User: A tryptophan sits in a loop of my target, a DUF7000 domain-containing protein from Enterococcaceae, and a 64-residue minibinder lies against it.

Target: MSDNLSQNIKAYQEVVYEKSPVVEAYFELIHFVRKLRTDFTKTTKAYKVGNVSEGYMDFTYFPIFNEELREKKLKYGIVLNHQLMQFELWLMAHNESGKTKYWNQLKNTPWNEEKTEEMKYSVLEAVLEVEPDFNDLDRLSQTIINQCLLEMEAINPYL

Starting binder: SEEQEVFALQHQSGEVYKALVAAAGGDQELMNAAYRLFSASQKVLRPLLKEVFREEDRRRARGQ

The two are predicted to dock like this:
């Protein structure tokens, strides 16, 4: 029963040593998402943002909303998917009943064509950047934000 | 330049998408078609933008 846990902890320990490249990359990725949040607020006044949720080595994100979204109990998020190393736009409902309602409303749209059932956290997901290039962080940030704005403009009329 | 043309085409693709959605007047079938066209344009433009960025990075690495 606990043999698998002990093996996993040893694997974790082999990665999280002082000045490990993995540890340093993880912190730089979190820092980049915080930069991305700040840059978003400088790029547009059409939305407000919430605090970065760092996650547990899975999804690091910040919420994006406006008055219309709040009234519908919806929010967007720019999400760093750590496993895929890509940036995504998620549309999320605030509760389970909203999640079911908006999934039913959105399941026949282009974003959900390949989905056969509800997703765990979102009602719609779009890819913002695959294989992000971290050689120029300002350029990467602006690329993600511009794509996010275009995707939200595409999604909003369906809401 | 070719770089400027790629950036301009990327911008125009988004502007054309927005115009088509506005013209659709809430017709979801037309909005779906407009989004599919926009998405298809990104499959062409995104690799071109990435190649432009790679060339820019190579120049920077050489101190140009």
């Amino acid at each position: 029963m606990s043999d698998n846990l002990s093996q996993n902890i040893k694997a974790y320990q082999e990665v999280v040593y002082e000045k490990s490249p993995v540890v340093e990359a993880y912190f730089e990725l979190i820092h980049f998402v915080r930069k991305l949040r700040t840059d978003f607020t400088k790029t547009t006044k059409a939305y407000k943002v919430g605090n970065v949720s760092e996650g547990y080595m899975d999804f690091t994100y910040f919420p994006i909303f406006n008055e219309e979204l709040r009234e519908k109990k919806l929010k967007y998020g720019i999400v760093l998917n750590h496993q895929l190393m890509q940036f995504e736009l998620w549309l999320m409902a605030h509760n389970e009943s909203g999640k079911t309602k908006y999934w039913n409303q959105l399941k026949n749209t282009p974003w959900n064509e390949e989905k056969t059932e509800e997703m765990k956290y979102s009602v719609l997901e779009a890819v913002l950047e695959v294989e992000p290039d971290f050689n120029d962080l300002d350029r990467l940030s602006q690329t993600i934000i511009n794509q996010c704005l275009l995707e939200m403009e595409a999604i909003n009329p369906y809401l | 330049s070719e770089e400027q043309e790629v950036f301009a085409l990327q911008h125009q693709s988004g502007e054309v998408y927005k115009a088509l959605v506005a013209a659709a007047g809430g017709d979801q079938e037309l909005m779906n078609a407009a989004y599919r066209l926009f998405s298809a344009s990104q499959k062409v433009l995104r690799p071109l933008l990435k190649e432009v960025f790679r060339e820019e990075d190579r120049r920077r690495a050489r101190g140009q």

How does the binder sit?

Model: Its two helices lie along a target helix containing Leu150 and Ala154, and the second also reaches the Trp111 loop. All structures and binding effects here are computed, not measured in a laboratory. Each design is built on, and compared with, the best design so far.

User: Binder Tyr35 nestles among target Pro110, Trp111, Glu151 and Ala154, and binder Glu56 pairs with target Arg139. What happens to binding in the Y35W+E56R variant?

Model: It likely stays put, so the starting design stands. Trp35 loses tyrosine's hydrogen bonds to Trp111 and Glu151 but reaches target Leu150, while Arg56 finds no steady partner. Added nonpolar contact may offset the polar losses.

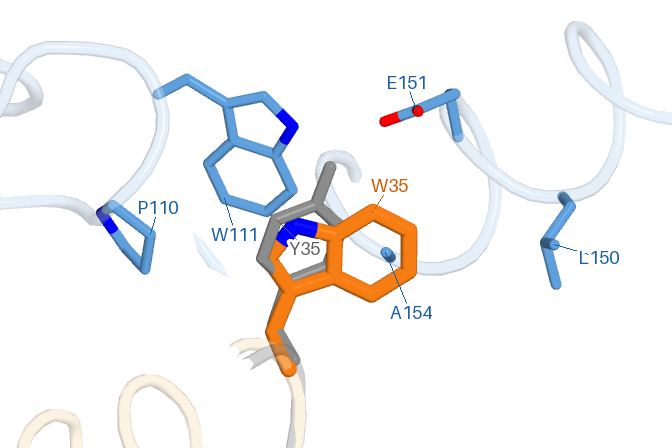
Y35W beside target Pro110, Trp111 and Glu151, with the old side chain gray, the new one orange and target residues blue. Only one of the repeated predictions is pictured each time, with dashes for its possible hydrogen bonds; the description keeps to bonds found in a majority of the models.

User: Binder Gln42 grazes target Gln147, and binder Asp57 forms a salt bridge with target Arg139. Say whether Q42F+D57E raises binding.

Model: It doesn't; predicted binding falls. Phe42 rests against Gln147, but Glu57 loses the bridge while staying near the target's negative Asp133. Binder Arg60 also lets go of target Asp136. The disrupted charge pairs may outweigh the ring's contact.

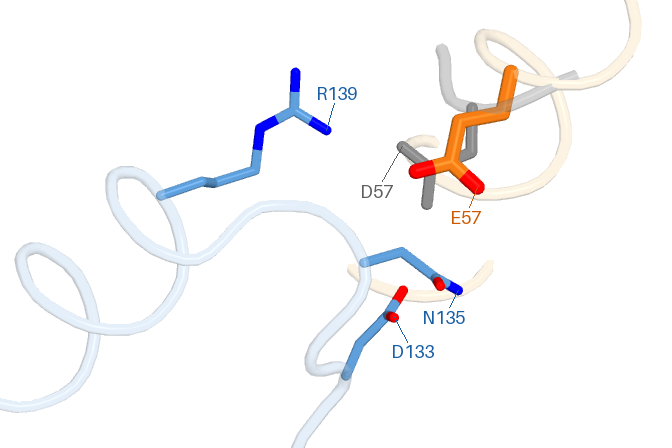
D57E near target Asp133 and Arg139.

User: Binder Phe53, on the second helix, leans on target Arg139. Judge the F53M variant: does binding drop?

Model: No, it is predicted to climb sharply, making this the best design so far. Met53 touches both Arg139 and target Thr143. On the first helix, binder Glu3 now pairs with Arg139, and binder Phe7 meets target Gln142 and Asn146. Replacing a rigid ring with a flexible chain may let both helices settle closer.

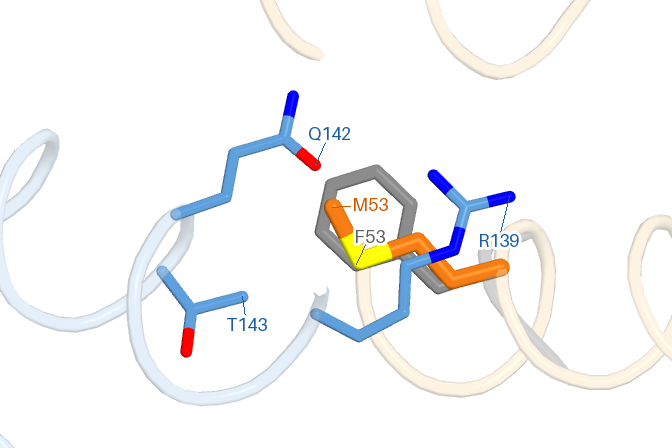
F53M near target Arg139 and Thr143, with the old binder laid onto the new pose.

User: Binder Tyr17 touches target Ala154 and hydrogen-bonds to its backbone, while binder Glu56 now only brushes target Arg139. In which direction does Y17K+E56R push binding?

Model: Steeply downward, by prediction. Lys17 gains a salt bridge to target Glu153 but loses the backbone bond, and Arg56 puts positive charge beside Arg139. Binder Glu3 and Phe7 lose their grip. Repulsion may contribute, though neither replacement is isolated.

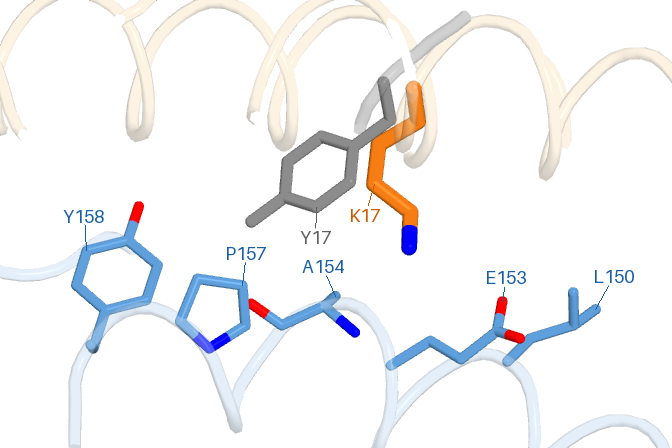
Y17K near target Glu153 and Ala154.

User: Binder Phe7 lies against target Gln142 and Asn146. What verdict would you give F7T?

Model: Unfavourable; predicted binding goes down. Thr7 makes no lasting contact, and binder Met53 slips off target Thr143. Threonine is probably too short to cover the surface the ring reaches.

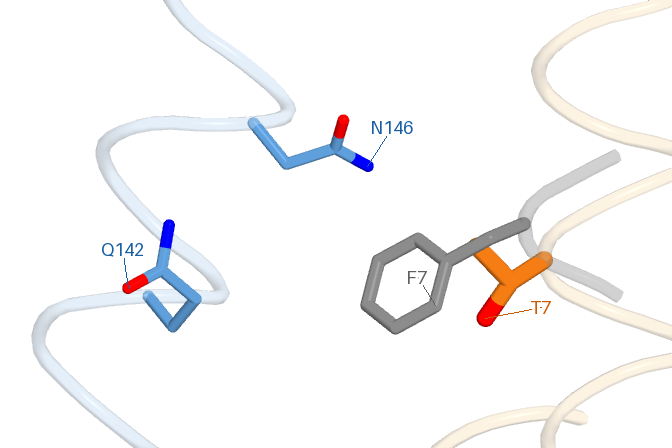
F7T near target Gln142 and Asn146.

User: Binder Gln42 skims target Gln147 and Leu150. What happens with Q42V?

Model: Binding likely falls a long way. Val42 only grazes Gln147, and binder Gln10 loses its hydrogen bond to target Asn146. So little local change hardly explains the drop, although valine's short, branched side chain may sit poorly in this helix.

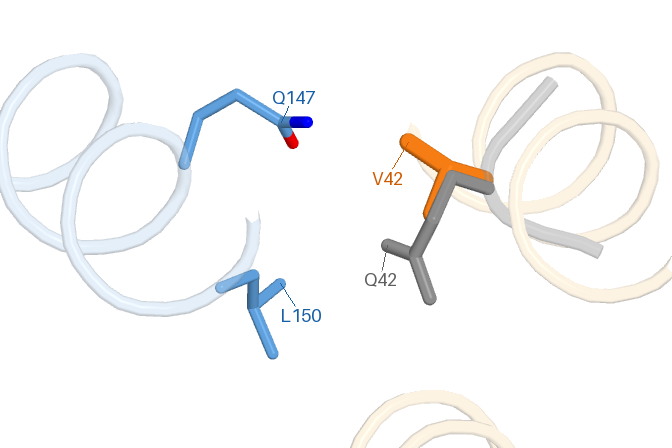
Q42V near target Gln147 and Leu150.

User: Binder Lys18 and Lys50 form salt bridges with target Glu153 and Glu129, respectively. Say whether K18N+K50D raises binding.

Model: It doesn't; it is expected to lower it. Neither new residue holds on to the target. These glutamates probably favor long, positive partners, but the loss cannot be divided between the replacements.

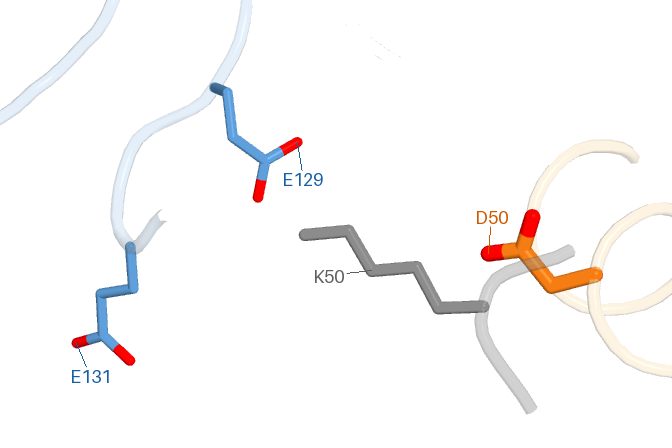
K50D near target Glu129 and Glu131.

User: Binder Gln42 makes only glancing contact with target Gln147 and Leu150, and binder Pro47 has no steady partner. Judge Q42M+P47K: does binding drop?

Model: No, modelled binding climbs, and this becomes the best design so far. Met42 settles against Leu150, while Lys47 stays clear of the target. Binder Arg46 gains a hydrogen bond to Gln147, and binder Lys50 one to the backbone of target Glu131. Methionine suits the nonpolar leucine, and removing proline may steady the helix, so either could be responsible.

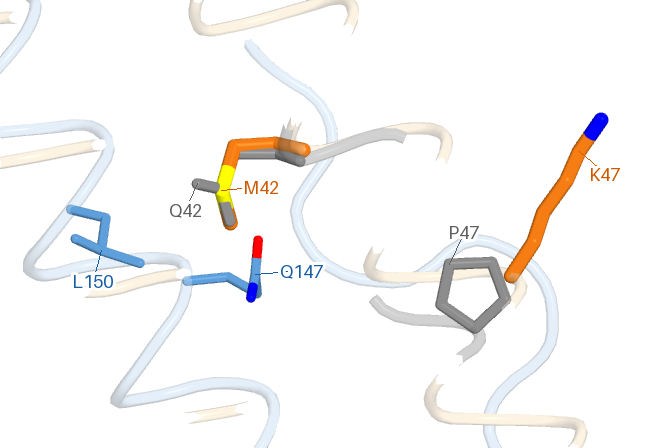
Q42M+P47K near target Gln147 and Leu150.

User: Binder Met31 rests on target Pro157 and Tyr158, and binder Leu49 brushes target Thr143. In which direction does M31I+L49K push binding?

Model: Far downward, in the prediction. Lys49 hydrogen-bonds to Thr143, but Ile31 loses Pro157, and both it and binder Asn32 lose their backbone hydrogen bonds to Tyr158. Branching near the backbone may unseat this end, though the lysine could share the blame.

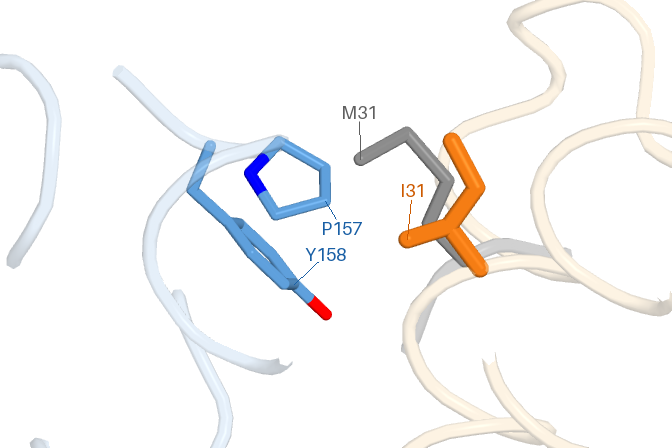
M31I near target Pro157 and Tyr158.

User: Binder Phe7 currently touches target Asn146. What is your verdict on F7Y?

Model: Neutral; predicted binding is flat, so Phe7 stays. Tyr7 lies against target Gln142 instead. Given the threonine result, either ring seems to supply useful bulk.

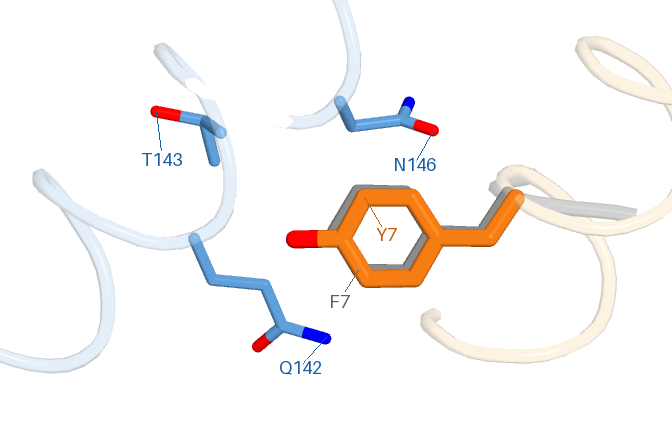
F7Y near target Gln142 and Asn146.

User: Binder Tyr17 touches and hydrogen-bonds to target Ala154, as binder Arg46 does with target Gln147. What happens with Y17E+R46N?

Model: Binding likely stays put, and neither replacement is kept. Glu17 still touches Ala154 without the backbone bond, and Asn46 keeps a hydrogen bond to Gln147. Binder Lys18 loses its bridge to target Glu153. Both that bridge and the tyrosine's bond appear dispensable here.

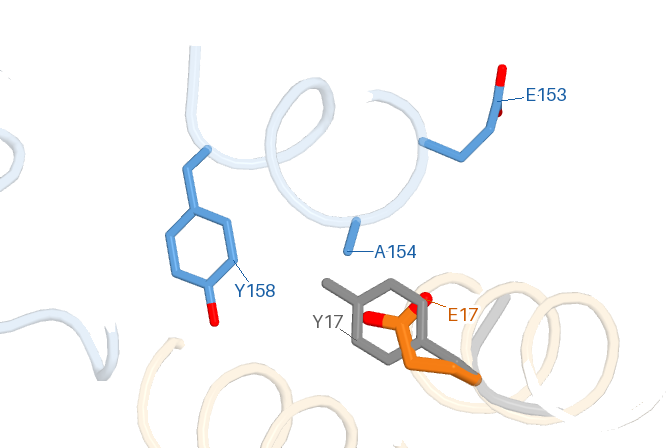
Y17E near target Glu153 and Ala154.

User: Binder Lys50 pairs with target Glu129 and bonds to the backbone of target Glu131. Say whether K50N raises binding.

Model: It doesn't; predicted binding falls sharply. Asn50 loses both partners, and binder Gln10 loses its hydrogen bonds too. Binder Arg46 picks up Glu129 without rescuing the design. This lone replacement suggests that lysine's reach and charge matter here.

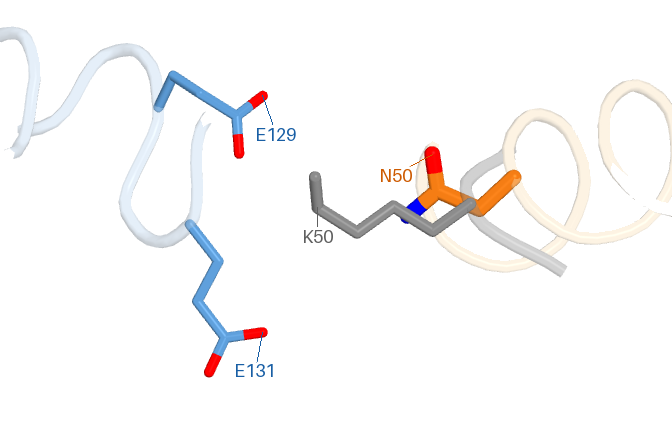
K50N near target Glu129 and Glu131.

User: Binder Gln10 hydrogen-bonds to target Asn146 and Gln147. Judge Q10N: does binding drop?

Model: Yes, it is predicted to drop. Asn10 trades those bonds for contact with target Leu150, and binder Arg46 loses Gln147. Asparagine is probably too short to keep the bonds and too polar to offer the leucine much.

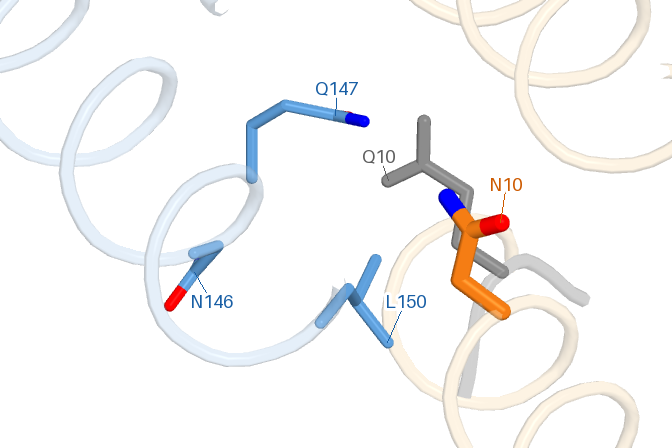
Q10N near target Asn146, Gln147 and Leu150.

User: Binder Met42 sits against target Leu150. In which direction does M42L push binding?

Model: Nowhere; computed binding stays put, and Met42 remains. Leu42 keeps the same contact. Unlike valine, both side chains apparently extend far enough to reach Leu150.

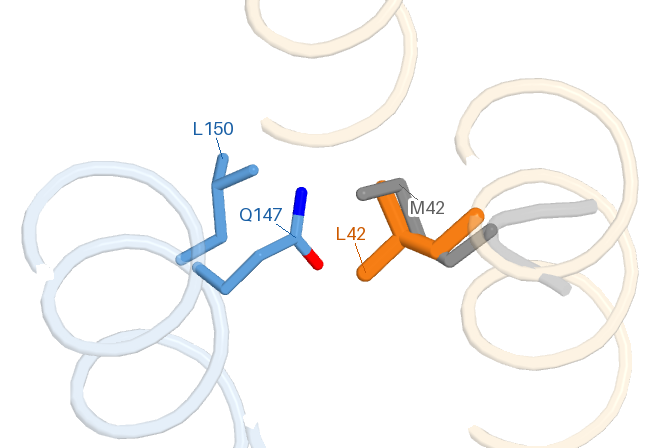
M42L near target Gln147 and Leu150.

User: Binder Gln10 bonds to target Asn146 and Gln147, while binder Gly14 scarcely meets target Leu150. What verdict would you give Q10M+G14L?

Model: Favourable; predicted binding goes up, making this the best design so far. Met10 gives up the hydrogen bonds and joins Leu14 and binder His11 around Leu150, with Leu14 also touching target Glu153. Burying the leucine probably repays the lost bonds, and replacing glycine may stiffen the helix. Neither replacement earns the credit alone.

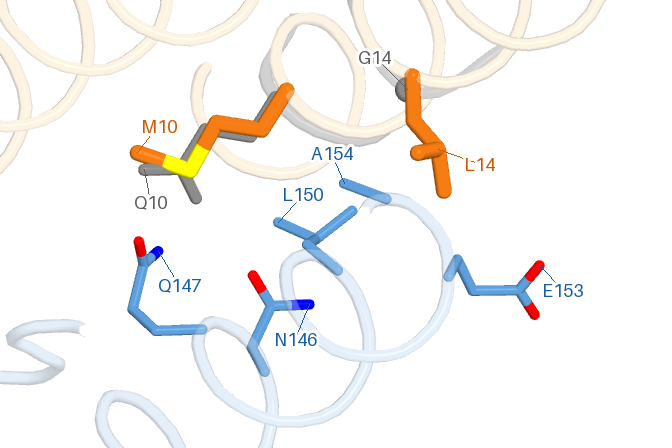
Q10M+G14L near target Leu150 and Glu153.

User: Binder Arg36 touches target Pro110 and pairs with Glu113, while binder Arg46 engages target Gln147 and Glu151. What happens with R36K+R46A?

Model: Binding likely holds steady, and the pair is not carried forward. Lys36 preserves both interactions, as a similar positive chain might. Ala46 loses its contacts, while binder Met10 reaches Gln147. Arg46 seems less important than its contacts suggest.

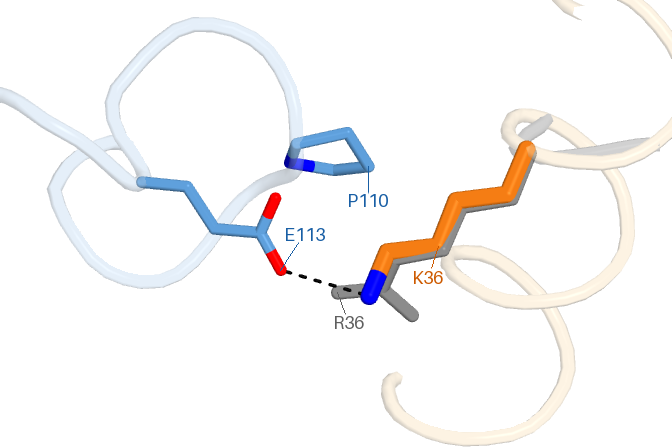
R36K near target Pro110 and Glu113.

User: Binder Tyr17 meets target Ala154, and binder Asn32 touches target Pro110 and hydrogen-bonds to Asn108 and Tyr158. Say whether Y17R+N32M raises binding.

Model: It doesn't; predicted binding is far lower, and the binder's placement is too uncertain to describe new contacts. Methionine cannot reproduce asparagine's side-chain hydrogen bonding, but both designs with a positive residue at 17 also fare badly, so the cause is unresolved.

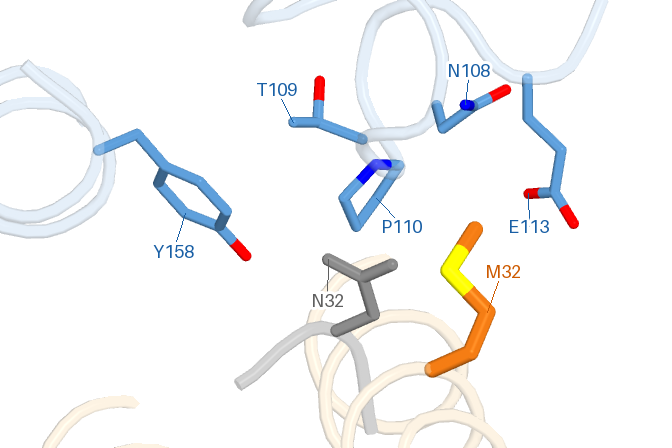
N32M near target Asn108, Pro110 and Tyr158.

User: Which design is best overall, and what does this target want?

Model: The best carries Q10M+G14L+Q42M+P47K+F53M. It is predicted to bind far better than the start, with a confidently modelled interface.

Final binder: SEEQEVFALMHQSLEVYKALVAAAGGDQELMNAAYRLFSASMKVLRKLLKEVMREEDRRRARGQ

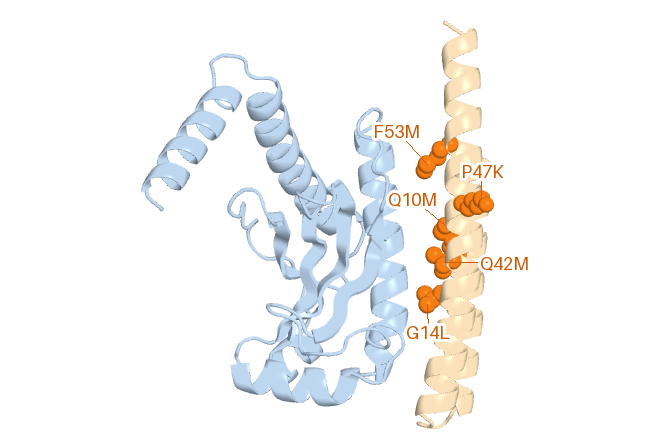
The final complex, with the target pale blue, the binder pale orange and changed side chains as orange spheres.

The predictions favor nonpolar side chains around target Leu150: methionine at binder position 10 together with leucine at 14, and methionine or leucine at 42. They also favor an aromatic ring at binder 7 near target Gln142 and Asn146, methionine at binder 53 beside target Arg139, and lysine at binder 50 for target Glu129.

Less directly, they support keeping binder Met31 and Asn32 against target Tyr158, a ring at binder 35 by target Trp111, a positive residue at binder 36 for target Glu113, and binder Asp57 for target Arg139. Binder position 46 appears forgiving.

They disfavor threonine at binder 7, asparagine at 10 or 50, and valine at 42. Positive charge at binder 17 is also suspect, though it appears only alongside other replacements.